The target is a possible pirin family protein from Flavobacteriaceae, and the sequence used may be a single domain of it.

Target sequence: MVTSIDEVHDESLKIHQDAVISRIDLDKDNTFSYNLKSENHGVYVMTISGEVIINNSLLNSRDAIGVSETNTFEIHSKEDTSLLFIEVPMLF

Starting antibody Fv, numbered sequentially along each chain: VH: QVQLQESGPGLVKPSETLSVTCTVSGGYVLSFGYSLGWIRQPPGKGLEWIGSINIFGFTDYNPSLKSRVTISVDTSKNQFSLKLSSVTAADTAVYYCARVDFVGFEKIFTKMYPLIQHWGQGTLVTVSS VL: DIQMTQSPSTLSASVGDSVTITCRASQSRPERQAWYQQKPGKAPKLLIYKASTLYSGVPSRFSGSGSGTEFTLTISSLQPDDFATYYCQQESSGRLTFGQGTKLEIK

All structures described here are predictions, and every effect on binding is computed from them rather than measured.

The first variant combines heavy-chain F56V and F109T. In the starting design, F56 in CDR-H2 rests against target I21, L84 and I86, while F109 in CDR-H3 lies among target I54, N55, I65, V67 and F73. The variant ranks lower, and its placement on the target is too uncertain to assign contacts. Both swaps take a large ring off a mostly hydrophobic patch, which is a plausible cause, though their effects cannot be separated.

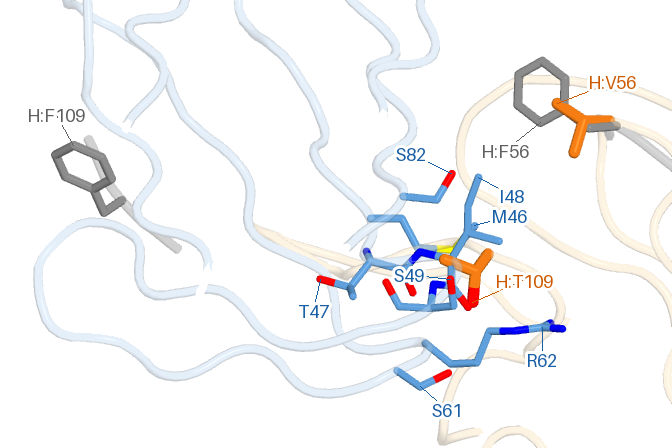
Heavy-chain F56V and F109T laid onto the earlier pose near target M46, I48 and R62, with old side chains in gray, new ones in orange and target residues in blue. In every panel, a dashed line is a polar contact in that particular model; the text goes by what most predictions agree on, which may be fewer bonds.

Heavy-chain L30V is paired with heavy-chain F105I. L30 in CDR-H1 has no consistent contact, whereas F105 in CDR-H3 covers target G42, V43, Y44, G66, V67 and M90. This pair ranks below the starting design. No reliable binding mode emerges, perhaps because branched isoleucine cannot cover the surface that the flat ring did, although L30V may also contribute.

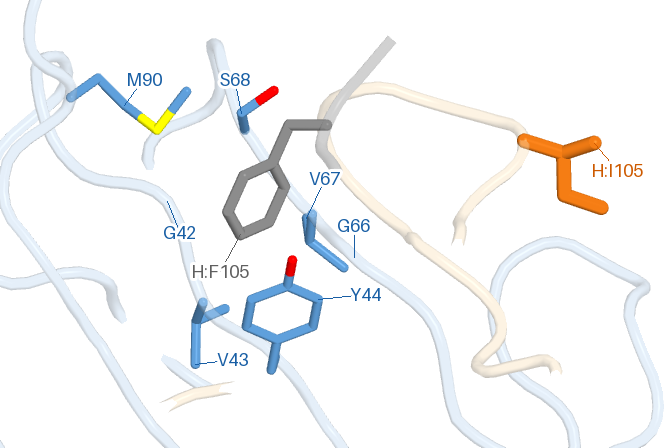
Heavy-chain F105I laid onto the earlier pose, with target G42, V43, Y44, G66, V67 and M90.

Heavy-chain F105I appears again, now with heavy-chain S31L, at another CDR-H1 position without a steady target partner. The result ranks lower, and the model cannot settle on a complex. The shared swap makes loss of the F105 ring the simplest explanation for both variants, but F105I is not tested alone.

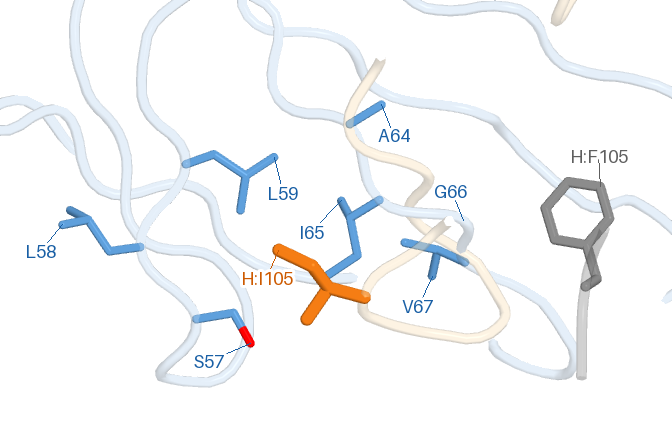
Heavy-chain F105I laid onto the earlier pose, beside target A64, I65, G66 and V67.

Heavy-chain F109Y adds a hydroxyl to the ring that sits among target I54, N55, I65, V67 and F73. It ranks lower. With no dependable pose, the reason can only be inferred: this largely nonpolar pocket may offer neither room nor a hydrogen-bond partner for a hydroxyl. A dislike of polar groups would also fit the earlier variant containing threonine here.

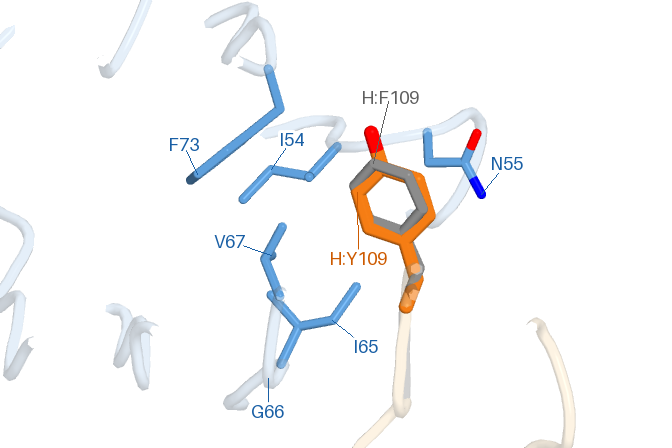
Heavy-chain F109Y, with target I54, N55, I65, V67 and F73.

Heavy-chain F58D replaces a CDR-H2 ring that leans on target I48. The starting design ranks higher than this variant, whose docking is uncertain. Aspartate probably offers too little nonpolar surface, and its charge would be costly to shield from water beside an isoleucine.

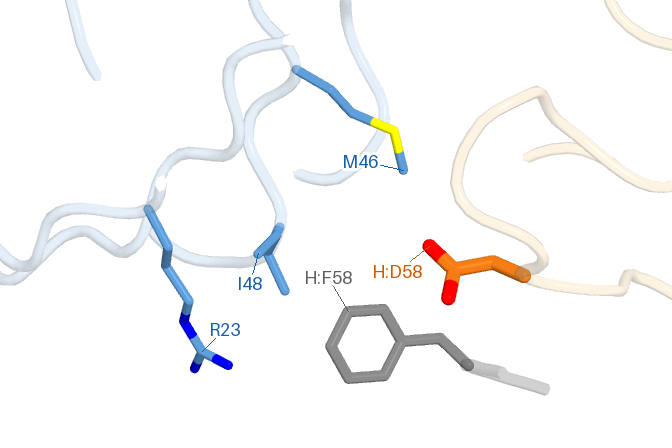
Heavy-chain F58D, with target R23, M46 and I48.

Heavy-chain D60G acts on the CDR-H2 aspartate that forms a salt bridge with target R62. The swap ranks lower and leaves the complex poorly defined. Glycine cannot pair with the arginine and also loosens the backbone, either of which could unsettle this loop.

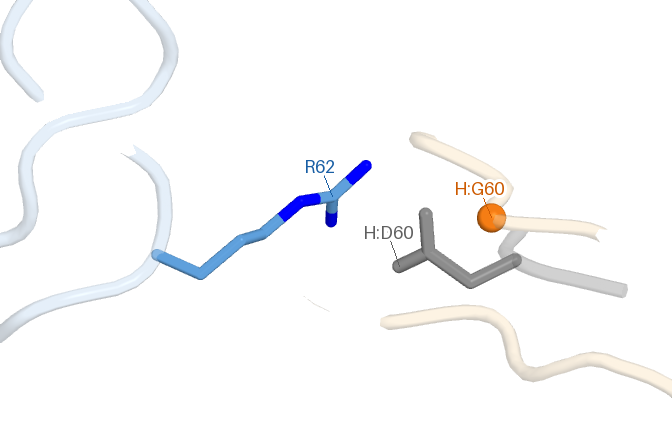
Heavy-chain D60G, with target R62.

In heavy-chain F32K, lysine takes the place of a CDR-H1 ring that contacts target Y44 and I86. This variant ranks lower, with no trustworthy placement on the target. A flexible, charged side chain is likely a poor match for those aromatic and aliphatic neighbors.

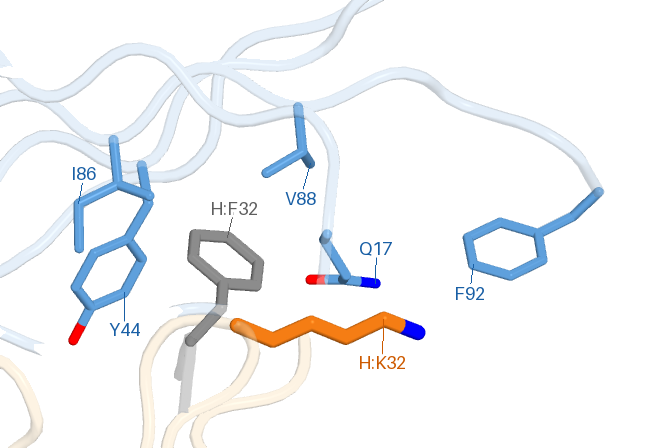
Heavy-chain F32K, with target Q17, Y44, I86, V88 and F92.

Heavy-chain F32I is combined with heavy-chain M112F. F32 touches target Y44 and I86, while M112 in CDR-H3 lies against target Y44, A64 and I65 and makes a main-chain hydrogen bond with A64. The pair ranks far higher and becomes the working design. I32 retains the contacts of the old ring, and F112 keeps those of methionine, including the hydrogen bond, while also reaching target G66.

The pose shifts as well: heavy-chain F58 and D60 now press against target R62, and heavy-chain F105 leaves target G42, V43 and G66. A rigid ring at 112 may fill the surface beside target Y44 more fully, with isoleucine at 32 preserving the nonpolar character that lysine lacked. Neither swap can be credited individually.

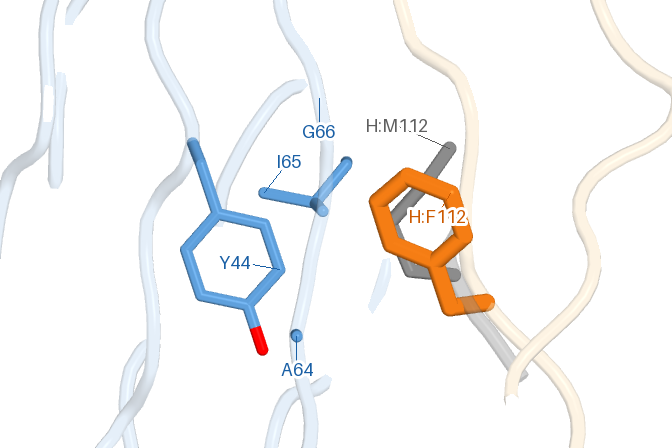
Heavy-chain M112F, with target Y44, A64, I65 and G66.

Light-chain G94P alters a CDR-L3 glycine that only grazes target S61 and R62. It ranks far below the working design. Proline makes no steady contact, the salt bridge from light-chain R29 to target D63 disappears, and heavy-chain D60 loses its packing against target R62. Heavy-chain I108 gains a contact with target T70, and light-chain E91 is no longer close to the like-charged D63, but these changes evidently do not compensate. Proline's restricted backbone may reshape the loop and disturb the charge pairing nearby.

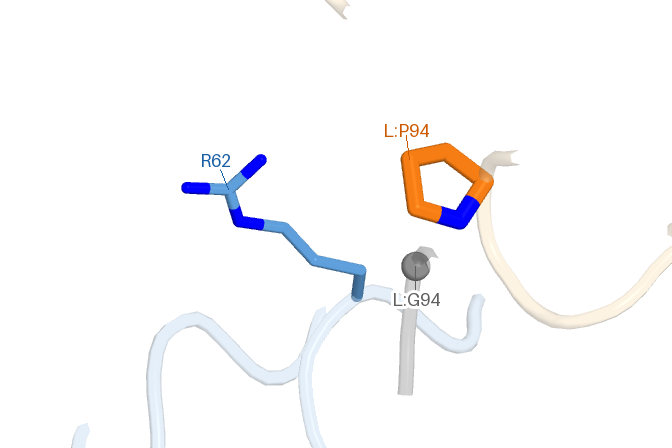
Light-chain G94P, with target R62.

Heavy-chain F56N comes together with light-chain R29H. In the working design, F56 contacts target L84 and I86, and R29 in CDR-L1 pairs with target D63. The combination ranks lower. N56 reaches only L84, and H29, shorter and mostly uncharged, has no stable partner. The lost hydrophobic contact, the lost salt bridge or both could be responsible.

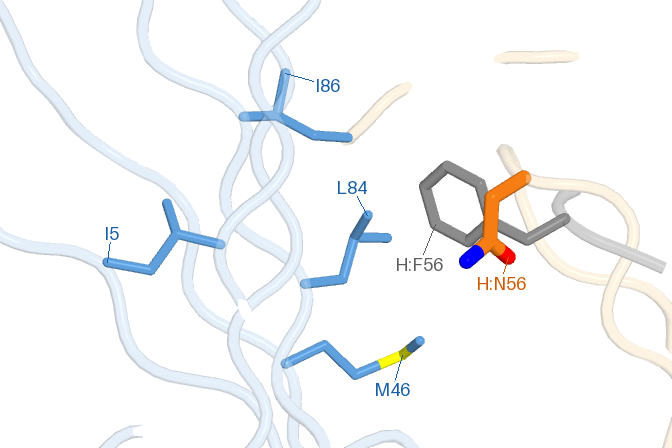
Heavy-chain F56N, with target I5, M46, L84 and I86.

Heavy-chain K111I replaces a CDR-H3 lysine that donates a hydrogen bond to the backbone of target L58. This variant ranks higher and is carried forward as the working design. I111 sits against target S57 and I65, and heavy-chain F56 gains contact with target Y44. Nonpolar contact beside I65 appears to be worth more than the lysine's hydrogen bond, and a β-branched residue may also favor the extended backbone with which this loop follows the target strand.

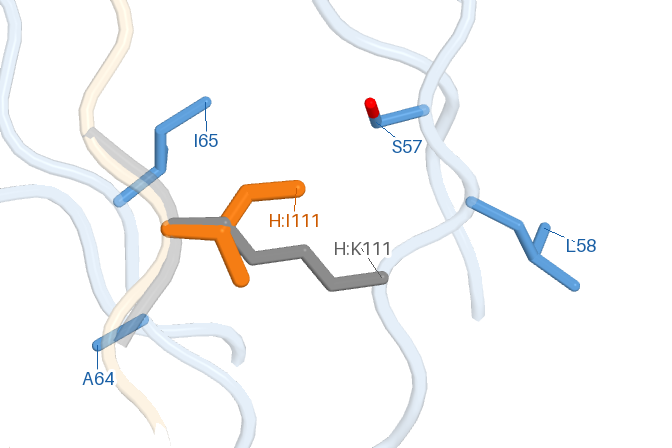
Heavy-chain K111I, with target S57, L58, A64 and I65.

Heavy-chain F56I is joined by heavy-chain I108G. F56 now spans target L13, Y44, M46, L84 and I86, while I108 in CDR-H3 touches target E69 and forms a main-chain hydrogen bond with target S68. The variant ranks lower. I56 keeps only L13 and L84, and heavy-chain F58 loses target M46. G108 still hydrogen-bonds to S68, adding a further bond from its backbone, but gives up E69. New contacts from heavy-chain Y28, T75 and K107 to target H16, K14 and E69, respectively, apparently do not offset the smaller side chains.

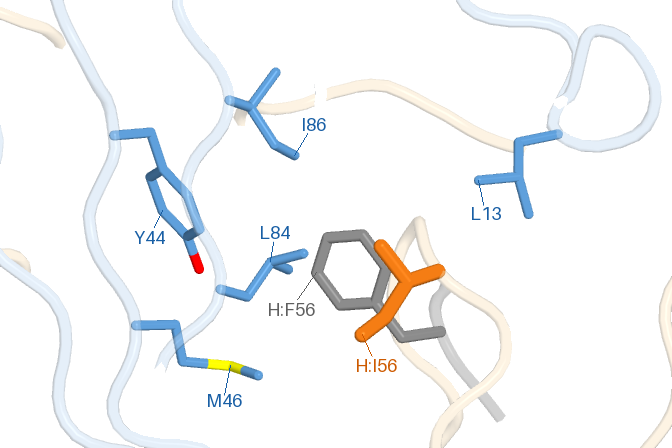
Heavy-chain F56I, with target L13, Y44, M46, L84 and I86.

Heavy-chain I108G is then made alone, removing the side chain that lies against target E69. It too ranks below the working design. The main-chain bond to target S68 survives, but the E69 contact is gone and the pose moves. Isoleucine probably supplies both packing and backbone stiffness. Since this swap is unfavorable by itself, the preceding result cannot be attributed simply to F56I.

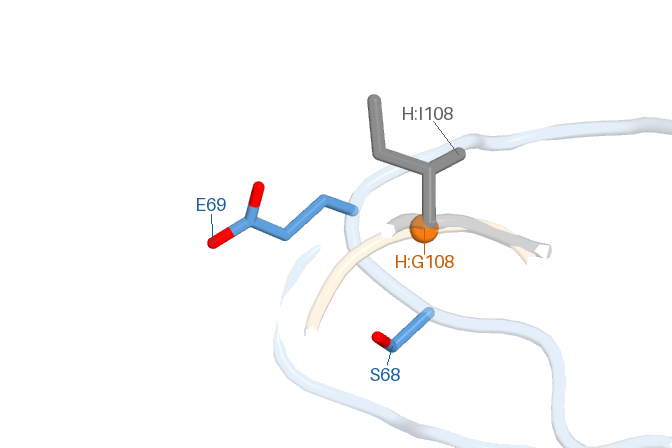
Heavy-chain I108G, with target S68 and E69.

Heavy-chain V103R and light-chain S92Y change positions in CDR-H3 and CDR-L3 that have no consistent target contact. Together they rank far lower. R103 finds no partner, and Y92 merely brushes target N60. Heavy-chain F56 loses target Y44 and heavy-chain I111 loses target S57, while heavy-chain Y28 picks up target K14 and F105 returns to target G42 and V43. These contacts do not readily explain so large a drop; the bulkier residues may disturb the antibody's own loop packing.

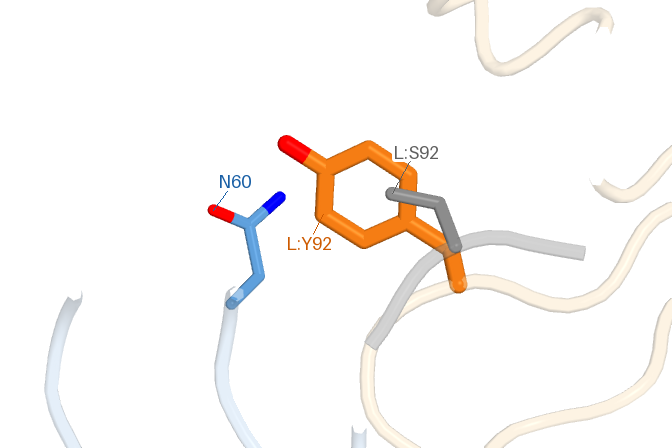
Light-chain S92Y, with target N60.

Heavy-chain F56I is next paired with heavy-chain T110L. F56 covers the patch around target Y44, M46, L84 and I86 and reaches L13, and T110 in CDR-H3 makes a main-chain hydrogen bond with target G66. This variant ranks far below the working design. L110 keeps the bond and adds packing against G66, but I56 holds only L84. The pose shifts, bringing heavy-chain Y28 onto target H16, while heavy-chain F58 and D60 lose their packing against target M46 and R62, respectively. Reduced coverage by CDR-H2 is a likely cause, though leucine may also be less suited than threonine to an extended backbone.

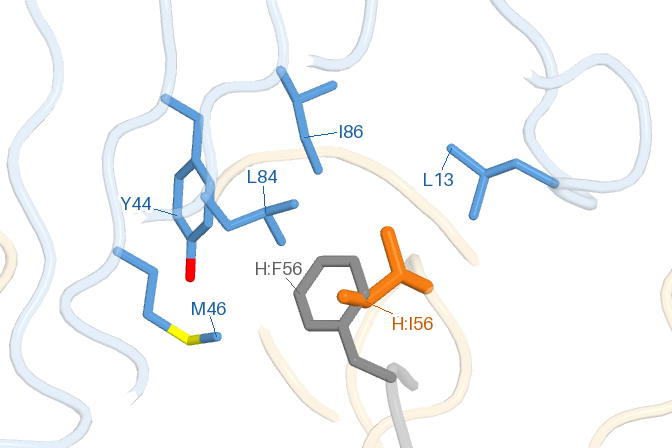
Heavy-chain F56I, with target L13, Y44, M46, L84 and I86.

Heavy-chain N54Y enlarges a CDR-H2 residue that has only marginal contact with target M46. It ranks about level with the working design, which is retained. Y54 lies against target R62, and in a shifted pose heavy-chain F56 gains target I21 but loses target Y44. The gains and the loss seem to cancel.

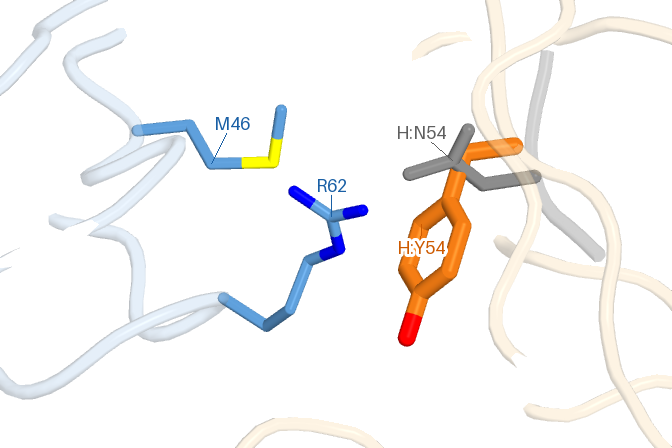
Heavy-chain N54Y, with target M46 and R62.

The best design overall carries heavy-chain F32I, K111I and M112F, with the light chain unchanged. It ranks far higher than the starting design, and its interface is predicted with confidence.

Final sequences: VH: QVQLQESGPGLVKPSETLSVTCTVSGGYVLSIGYSLGWIRQPPGKGLEWIGSINIFGFTDYNPSLKSRVTISVDTSKNQFSLKLSSVTAADTAVYYCARVDFVGFEKIFTIFYPLIQHWGQGTLVTVSS VL: DIQMTQSPSTLSASVGDSVTITCRASQSRPERQAWYQQKPGKAPKLLIYKASTLYSGVPSRFSGSGSGTEFTLTISSLQPDDFATYYCQQESSGRLTFGQGTKLEIK

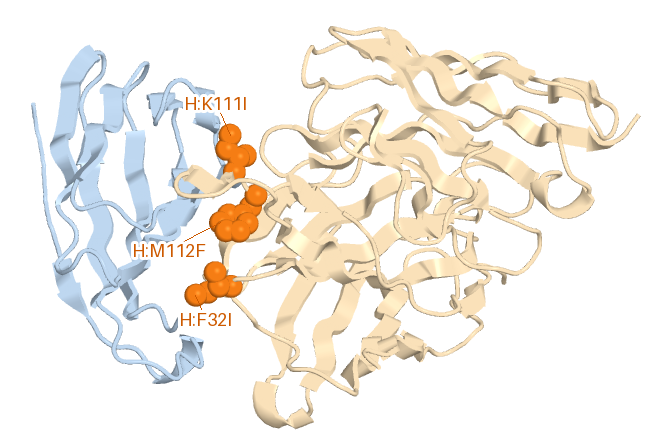
The whole final complex, with the target in pale blue, the binder in pale orange and the side chains that differ from the start as orange spheres.

The predictions favor a binder whose CDR-H3 runs along the target strand, with main-chain hydrogen bonds from heavy-chain positions 108, 110 and 112 to target S68, G66 and A64. The preferred side chains here are mostly hydrophobic: isoleucine rather than glycine at 108, phenylalanine rather than tyrosine in the pocket at 109, and isoleucine rather than lysine at 111. Phenylalanine at 112 is favored in combination with isoleucine at 32, both contacting target Y44.

In CDR-H2, the predictions favor phenylalanines at heavy-chain 56 and 58, covering target L13, Y44, M46, I48, L84 and I86, although the evidence at 56 comes only from paired swaps. The modelled charge pairs are heavy-chain D60 with target R62, and light-chain R29 and R32 with target D63. Changes predicted to be best avoided are charges at heavy-chain 32 or 58, removal of the aspartate at heavy-chain 60, proline at light-chain 94 and, less certainly, smaller residues at heavy-chain 56 or 105 and added bulk at heavy-chain 103 and light-chain 92.